Target, a PqqD family protein from Agromyces: MRYALAADVGLEASGDAIYLAPLPDGPILALDGVAALIFTEATQGNREHLVDRVVAQVDGPVEEIAFHVDAFVHDLVARGLLVEEAA

Starting antibody Fv: VH: QVQLVQSGAEVKKPGASVKVSCKASGYSFTNDDMNWMRQAPGQGLEWMGWIRTLLGITKYADKFQGRVTFTLDTSISTAYMELSRLRSDDTAVYYCARSKSLTGILDYWGQGTLVTVSS VL: DVVMTQSPLSLPVTLGQPASISCRSSQSLLRSNGKTYLHWYLQKPGQSPQLLIYKVSNRESGVPDRFSGSGSGTDFTLKISRVEAEDVGVYYCMQSVRFPHTFGQGTKLEIK

This is the structural model for those sequences.
């Protein structure tokens, strides 16, 4: 199980940021820093170890990171920017 | 320079609500947490929760769950804390403070807002 | 909730002498990432709190080197090597390891 970019969502990387937008006219969401990292790890690895992969790269308590990762990816799914896929 | 400027003191009656603002400047408002604390007269500090400025994700301390709401107006770099059903023991100075992303390290604090609840 | 207990609660100190403040947590603050999110704040009279030390022993920018932090697990210490008049205020330890984040009761440092 992993996350994928939803259909009809544009993605552009520029510098250290990732820009997501529902096509053609959706609002642009800019992700940088920890947000860009979570998005990248969510789309490029399995869901089971997503929190562990973020903990390895981010300064913060494990409980704080785990809560945020779950809330963040859930919010991107609710916005229609990410979908869950079978691995 | 990072600066957090809060709204002025408020006097409220029991049962009312109060909304305190915290305007940020000197940094990008979109990638850090805004935390809210309070300090009753002569007492210590109490963490009320935080709001993440990018997506508005909130975490409330259980004690305040159901009575407190954190919101944002990102167009003016401002966070808000609203506390409802006020009681006399809600009299305190309320602080906003920024934390470095996900760390809970409160590196910049607002000047505080006194909220007095009395009949 | 993690209870943070400070000692002493009142600390009168002679100018130029050392001071030491203890903070004990009801649960270990050590987590699997090897880091401990225990922080120290100073609230000077009539002011907002200000960050002094983060993650046990790291001084925030602009904090004099006479301040140092140490400890692990459940026992933490803030030390001031030589107290100056500007150090007067209430010192708080705070943990950000578990929800809710919690502060100690505060230690009031005064010049005697």
């Amino acid at each position: 199980m992993r996350y994928a970019l939803a259909a009809d969502v544009g993605l552009e990387a520029s510098g250290d940021a990732i820009y997501l937008a529902p096509l053609p006219d959706g609002p642009i969401l800019a992700l940088d820093g920890v947000a860009a990292l979570i998005f990248t790890e969510a789309t490029q690895g399995n869901r089971e170890h997503l929190v562990d992969r973020v903990v390895a790269q981010v300064d913060g308590p494990v409980e704080e990171i785990a809560f945020h990762v779950d809330a963040f990816v859930h919010d991107l799914v609710a916005r229609g920017l990410l979908v869950e896929e079978a691995a | 320079q990072v600066q957090l400027v809060q709204s002025g003191a408020e006097v409220k009656k029991p049962g009312a609500s109060v909304k305190v603002s915290c305007k940020a400047s000197g940094y990008s408002f979109t990638n850090d947490d805004m935390n809210w604390m309070r300090q009753a007269p002569g007492q210590g500090l109490e963490w009320m929760g935080w709001i993440r400025t990018l997506l508005g994700i909130t975490k409330y301390a259980d004690k305040f769950q159901g009575r407190v709401t954190f919101t944002l107006d990102t167009s003016i770099s401002t966070a808000y804390m609203e506390l409802s059903r006020l009681r006399s023991d809600d009299t305190a100075v309320y602080y906003c403070a920024r934390s470095k992303s996900l760390t809970g390290i409160l590196d910049y604090w607002g000047q505080g807002t006194l909220v007095t609840v009395s009949s | 909730d993690v209870v943070m207990t400070q000692s002493p609660l009142s600390l009168p100190v002679t100018l130029g002498q050392p001071a030491s403040i203890s903070c004990r947590s009801s649960q270990s603050l050590l987590r699997s990432n090897g880091k401990t999110y225990l922080h120290w704040y100073l609230q000077k009279p009539g002011q907002s709190p200000q960050l002094l030390i983060y993650k046990v022993s790291n001084r925030e920018s602009g904090v004099p080197d006479r301040f140092s932090g140490s400890g692990s697990g459940t026992d933490f210490t803030l030390k001031i090597s030589r107290v100056e008049a500007e150090d007067v205020g209430v010192y708080y330890c705070m943990q950000s390891v578990r929800f809710p984040h919690t502060f100690g009761q505060g230690t009031k440092l005064e010049i005697k």

The site centers on a target helix carrying Glu64, Phe67, His68 and Phe72, and on the preceding loop from Val58 to Pro61. The stretch from Leu29 to Ala35 lies alongside. Antibody residues are marked heavy-chain or light-chain, and numbering runs sequentially along each chain. All structures and binding outcomes here are computed predictions, not laboratory measurements.

## Step 1: Light-chain 31

Does swapping light-chain arginine 31 to aspartate leave binding unchanged? No, predicted binding rises sharply. The arginine has no steady contact, whereas the aspartate rests against target Pro61 and Val62 and hydrogen-bonds to the Val62 backbone. A short acceptor probably suits the exposed backbone at the start of this helix. This variant becomes the running best.

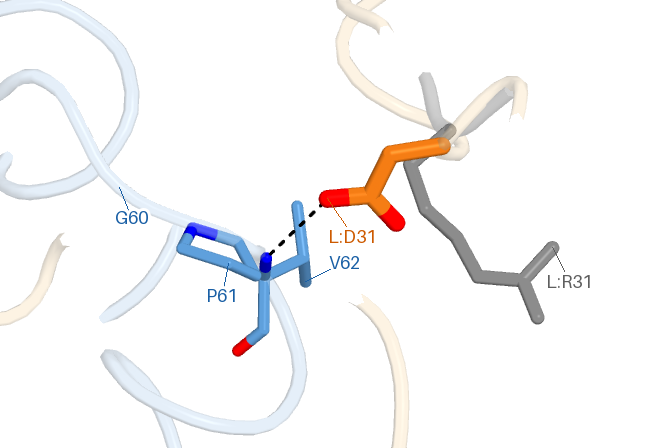
Light-chain arginine 31 (old side chain, gray) to aspartate (new, orange), beside target Gly60, Pro61 and Val62 (blue). Each close-up shows one of several predicted models, with close polar atoms joined by dashes; the text counts only contacts that most of the models share.

## Step 2: Heavy-chain 57, light-chain 37

With heavy-chain isoleucine 57 to asparagine and light-chain tyrosine 37 to valine, would the binder lose grip? Yes, its predicted grip loosens greatly. The isoleucine covers target Ala71 and Phe72, while the tyrosine hydrogen-bonds to Asp59 and the Gly60 backbone. Losing either set could matter, but the variant cannot be placed reliably, so its contacts are unknown. Neither swap is kept.

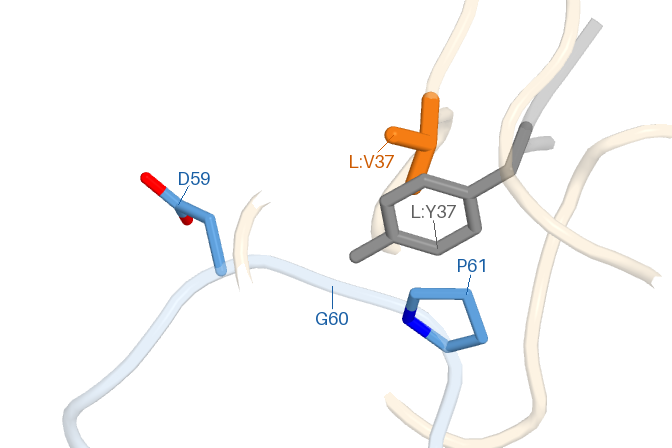
Light-chain tyrosine 37 to valine, with target Asp59, Gly60 and Pro61.

## Step 3: Heavy-chain 52 and 102

What is expected of heavy-chain arginine 52 to glutamate plus leucine 102 to phenylalanine? Binding likely improves on the running best. Position 52 gives up a salt bridge to target Glu64 and a hydrogen bond to His68, though it still touches His68. The phenylalanine keeps leucine's contacts with Ile65 and His68 and adds Val34, Val58 and Glu64. Broader packing may help, but neither swap can be credited alone. Both carry forward.

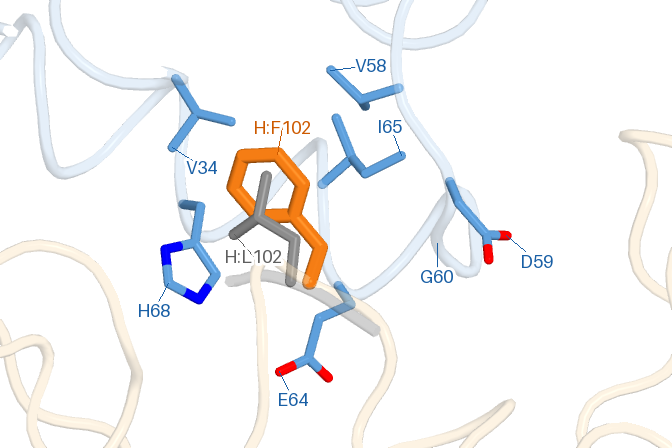
Heavy-chain leucine 102 to phenylalanine, among target Val34, Val58, Ile65 and His68.

## Step 4: Heavy-chain 55 and 101

Would heavy-chain leucine 55 to methionine with serine 101 to glutamate be a step backward? No, the prediction is more like standing still. Methionine retains target Leu29, Phe72 and Asp75 and reaches Arg79, while glutamate settles against Val34, which serine only grazes. The extra contact brings no evident gain, and the running best stays.

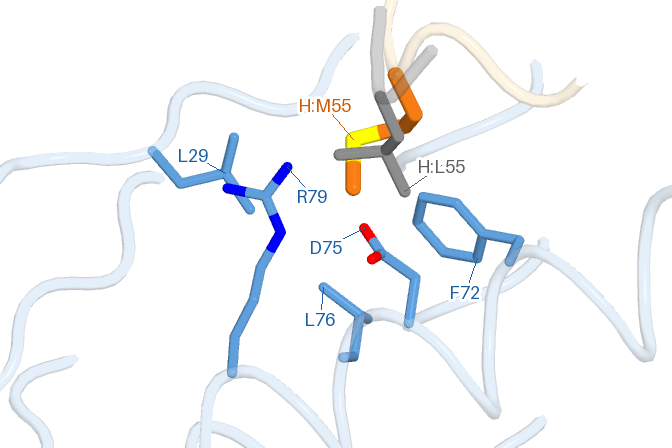
Heavy-chain leucine 55 to methionine, near target Leu29, Phe72, Asp75 and Arg79.

## Step 5: Heavy-chain 102, light-chain 35

Would you expect heavy-chain phenylalanine 102 to leucine and light-chain lysine 35 to serine to loosen the hold? No, the modelled hold is about the same. Leucine touches all the ring's partners except target Glu64. Serine loses a salt bridge to target Asp59, perhaps tolerably because light-chain Lys55 also pairs with it. Neither swap is kept.

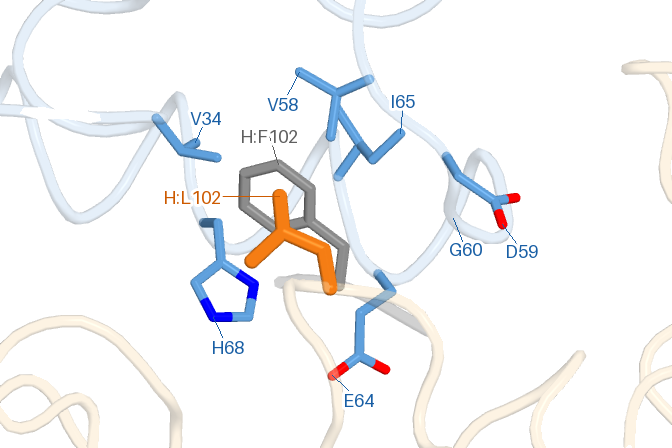
Heavy-chain phenylalanine 102 to leucine, among target Val34, Val58, Glu64 and His68.

## Step 6: Light-chain 37 and 99

Weaker or stronger: the binder with light-chain tyrosine 37 to histidine and phenylalanine 99 to arginine? Much weaker, by prediction. Histidine stays against the target loop but loses both hydrogen bonds, to Asp59 and the Gly60 backbone. Arginine gains a salt bridge to target Glu64 but leaves Phe67. The new charge pair apparently cannot repay these losses, and both swaps are dropped.

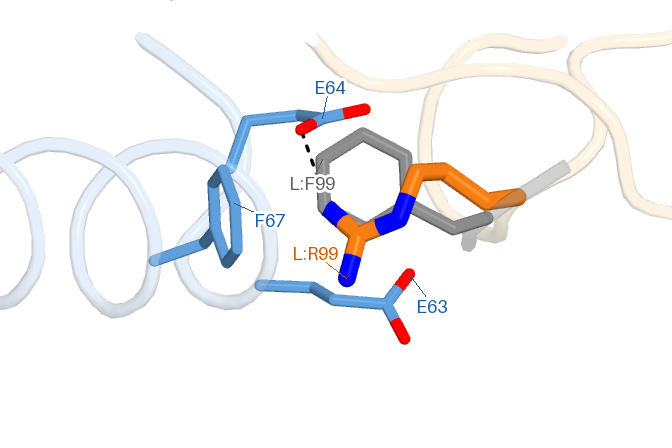
Light-chain phenylalanine 99 to arginine, with target Glu63, Glu64 and Phe67.

## Step 7: Heavy-chain 55

Does heavy-chain leucine 55 to valine leave binding unchanged? Yes, predicted binding is essentially unchanged. Valine trades target Leu29 for Arg79 while keeping Phe72 and Asp75, and heavy-chain Leu54 now meets Phe72 too. This patch seems to accept several hydrophobic shapes. Leucine stays.

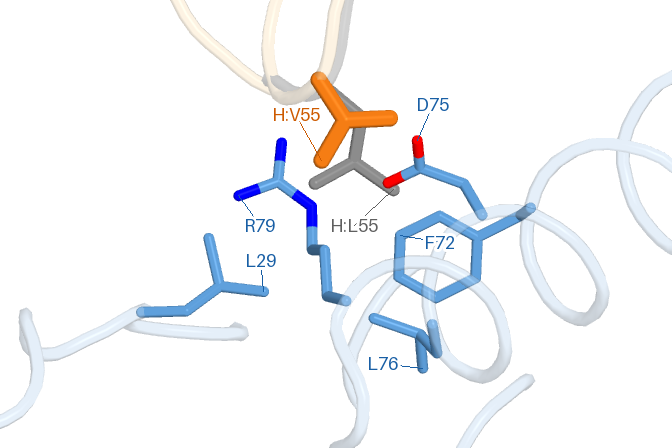
Heavy-chain leucine 55 to valine, near target Leu29, Phe72, Asp75 and Arg79.

## Step 8: Heavy-chain 102

With heavy-chain phenylalanine 102 to glutamate, would the binder lose grip? No, its computed grip stays about the same. Glutamate still lies against target Val34, Val58, Ile65 and His68. It also hydrogen-bonds to His68, as heavy-chain Asp33 ceases to. These contacts may offset its like charge near target Glu64, so a ring seems optional. The running best keeps phenylalanine.

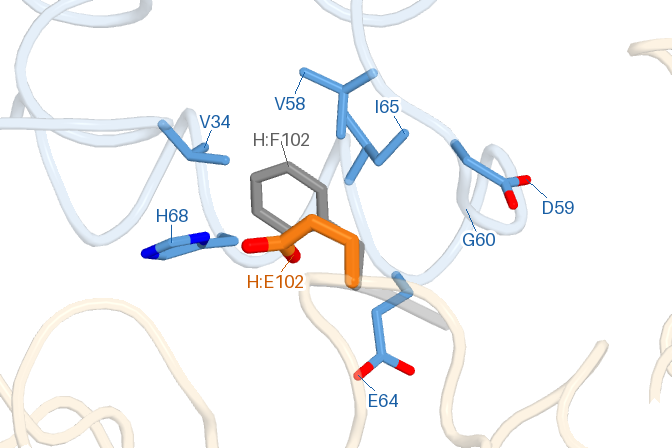
Heavy-chain phenylalanine 102 to glutamate, among target Val34, Glu64, Ile65 and His68.

## Step 9: Heavy-chain 50, light-chain 99

How should heavy-chain tryptophan 50 to leucine with light-chain phenylalanine 99 to asparagine compare with the running best? Binding is predicted to suffer. Both rings press on target Glu64 and Phe67, and the tryptophan hydrogen-bonds to Glu64. Leucine merely brushes His68, and asparagine finds no lasting partner. A new salt bridge from heavy-chain Lys59 to Glu64 seems insufficient to replace the aromatic cover. Both swaps are dropped.

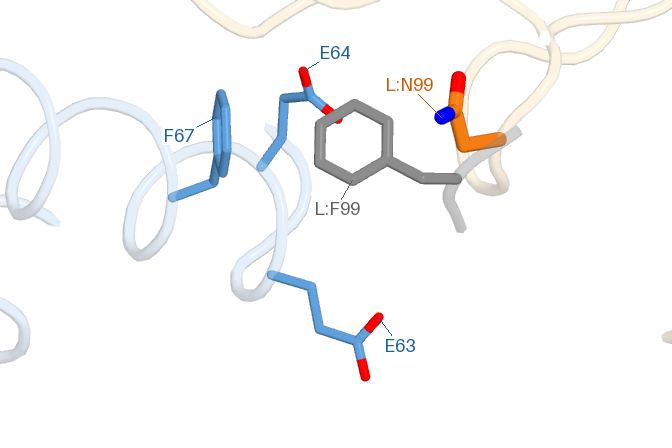
Light-chain phenylalanine 99 to asparagine, with target Glu63, Glu64 and Phe67.

## Step 10: Light-chain 101

Would you expect light-chain histidine 101 to phenylalanine to loosen the hold? Yes, the predicted hold loosens. Phenylalanine touches target Glu64 but cannot replace histidine's hydrogen bond to it, and heavy-chain Trp50 loses its own bond to Glu64. The carboxylate is probably left short of polar partners. Histidine stays.

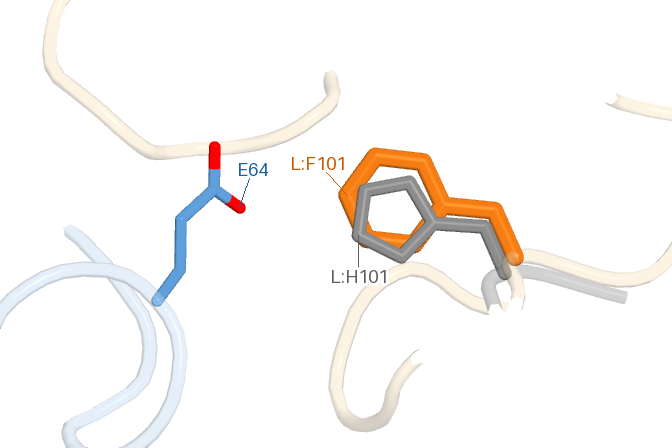
Light-chain histidine 101 to phenylalanine, beside target Glu64.

## Step 11: Light-chain 96

Weaker or stronger: the binder with light-chain serine 96 to aspartate? Neither, by prediction. Both side chains only skim target Pro61 and Glu64, which may explain the indifference. Heavy-chain Phe102 gains contact with target Ile38 and Val54 without evident benefit. The swap is not kept.

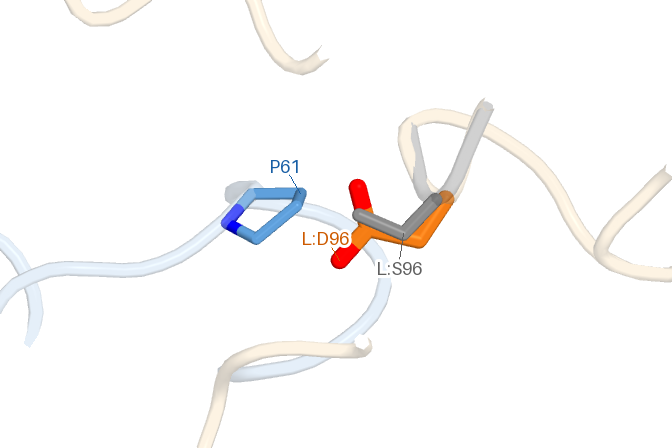
Light-chain serine 96 to aspartate, beside target Pro61.

## Step 12: Heavy-chain 54, light-chain 32

Do heavy-chain leucine 54 to threonine and light-chain serine 32 to glycine leave binding unchanged? Yes, modelled binding is comparable. Threonine rests on target Ala35 and Phe72, which leucine only grazes, while glycine, like serine, hardly reaches Val62. Heavy-chain Asn31 gains a hydrogen bond to the target Val34 backbone, and light-chain Phe99 loses its backbone bond to Glu63. These shifts may cancel, and the running best stands.

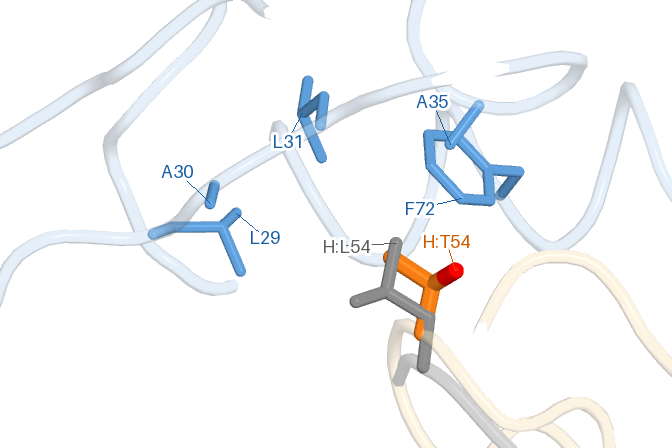
Heavy-chain leucine 54 to threonine, near target Leu29, Ala35 and Phe72.

## Step 13: Light-chain 101

With light-chain histidine 101 to lysine, would the binder lose grip? No, its expected grip is much the same. Lysine replaces the hydrogen bond to target Glu64 with a salt bridge. Set beside phenylalanine, this suggests that the position needs a donor for the carboxylate more than a ring. Histidine stays.

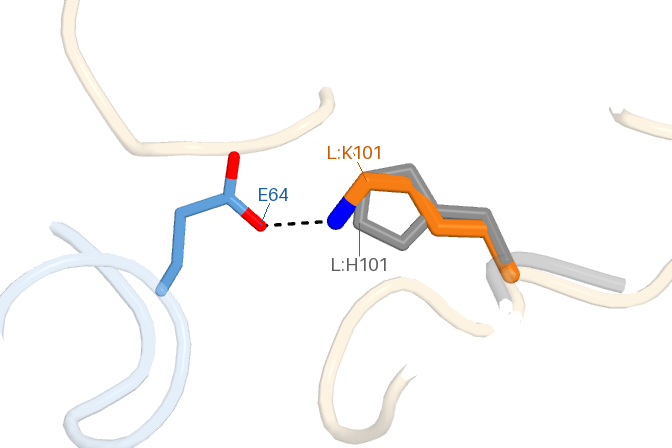
Light-chain histidine 101 to lysine, beside target Glu64.

## Step 14: Light-chain 96

What is expected of light-chain serine 96 to glutamate? Binding is likely comparable to the running best. The longer side chain makes fuller contact with target Pro61 but brings negative charge near Glu64, possibly an even trade. Elsewhere, heavy-chain Asn31 loses a hydrogen bond to target Asp32. Serine stays.

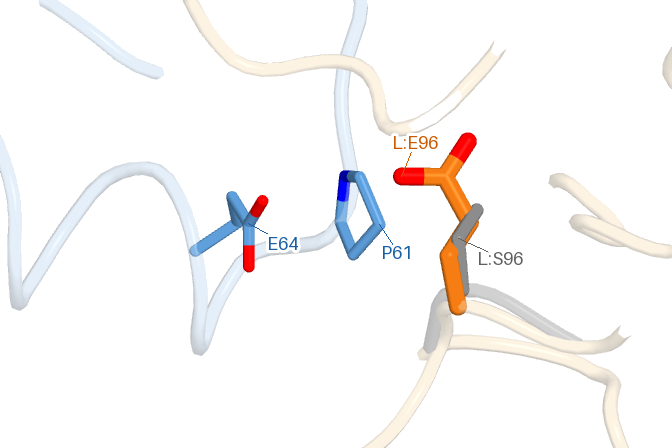
Light-chain serine 96 to glutamate, with target Pro61 and Glu64.

## Step 15: Heavy-chain 33

Would heavy-chain aspartate 33 to lysine be a step backward? No, it is a predicted step forward. Aspartate hydrogen-bonds to target His68 but sits near the similarly charged Glu64. Lysine keeps a bond to His68, lies against it and forms a salt bridge with Glu64. Turning repulsion into attraction probably explains the gain, perhaps helped by a new bond from heavy-chain Asn31 to the target Ala35 backbone. The swap carries forward.

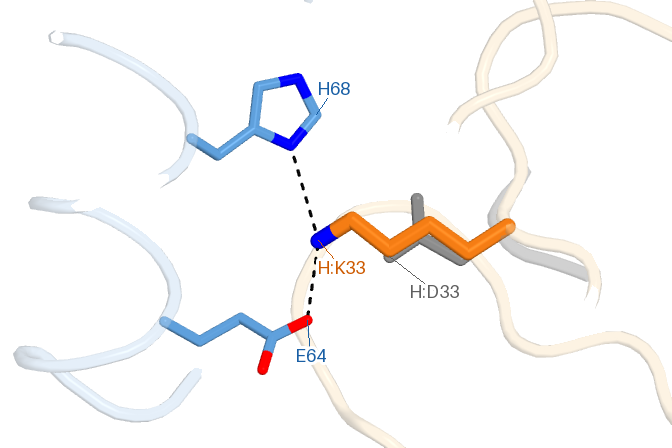
Heavy-chain aspartate 33 to lysine, with target Glu64 and His68.

## Step 16: Heavy-chain 102, light-chain 99

Would you expect heavy-chain phenylalanine 102 to histidine and light-chain phenylalanine 99 to asparagine to loosen the hold? Yes, the computed hold loosens. Histidine hydrogen-bonds to target His68 but leaves Val34 and Val58. Asparagine loses Glu63 and Phe67 and scarcely meets Glu64. Heavy-chain Lys33 also loses its salt bridge and hydrogen bond. Either swap could be responsible, and neither is kept.

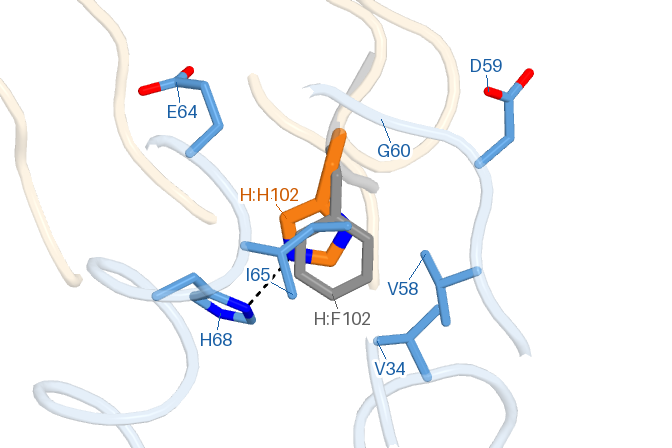
Heavy-chain phenylalanine 102 to histidine, among target Val34, Val58, Glu64 and His68.

## The resulting design

The overall best comes from step 15: VH: QVQLVQSGAEVKKPGASVKVSCKASGYSFTNDKMNWMRQAPGQGLEWMGWIETLLGITKYADKFQGRVTFTLDTSISTAYMELSRLRSDDTAVYYCARSKSFTGILDYWGQGTLVTVSS VL: DVVMTQSPLSLPVTLGQPASISCRSSQSLLDSNGKTYLHWYLQKPGQSPQLLIYKVSNRESGVPDRFSGSGSGTDFTLKISRVEAEDVGVYYCMQSVRFPHTFGQGTKLEIK

It combines light-chain Asp31 with heavy-chain Lys33, Glu52 and Phe102. Its interface is confidently modelled, and it is predicted to bind far better than the start.

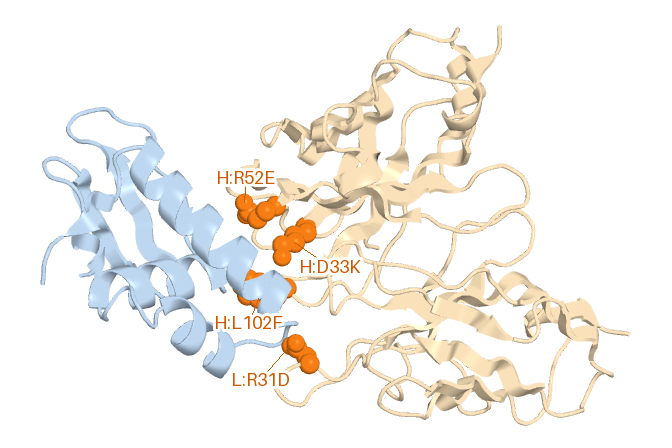
The final complex, with the target pale blue, the binder pale orange and side chains that differ from the start as orange spheres.

## What this target wants

The predictions favor hydrogen-bond donors and positive charge around target Glu64: heavy-chain Lys33 and Trp50, with histidine or lysine at light-chain 101. They also favor aspartate over arginine at light-chain 31, facing the target Val62 backbone.

Three aromatics appear worth keeping: light-chain Tyr37 on the target's Asp59 loop, and heavy-chain Trp50 and light-chain Phe99 over target Phe67. Every variant replacing them fares worse, although each carries two swaps, so their separate contributions are uncertain.

Other positions are more forgiving. Heavy-chain 55 accepts leucine, valine or methionine, heavy-chain 102 accepts side chains that still reach target Val34 and Val58, and light-chain 96 tolerates either acid. The predictions argue against an acid at heavy-chain 33, a nonpolar ring at light-chain 101, and giving up the aromatics' contacts for a new salt bridge.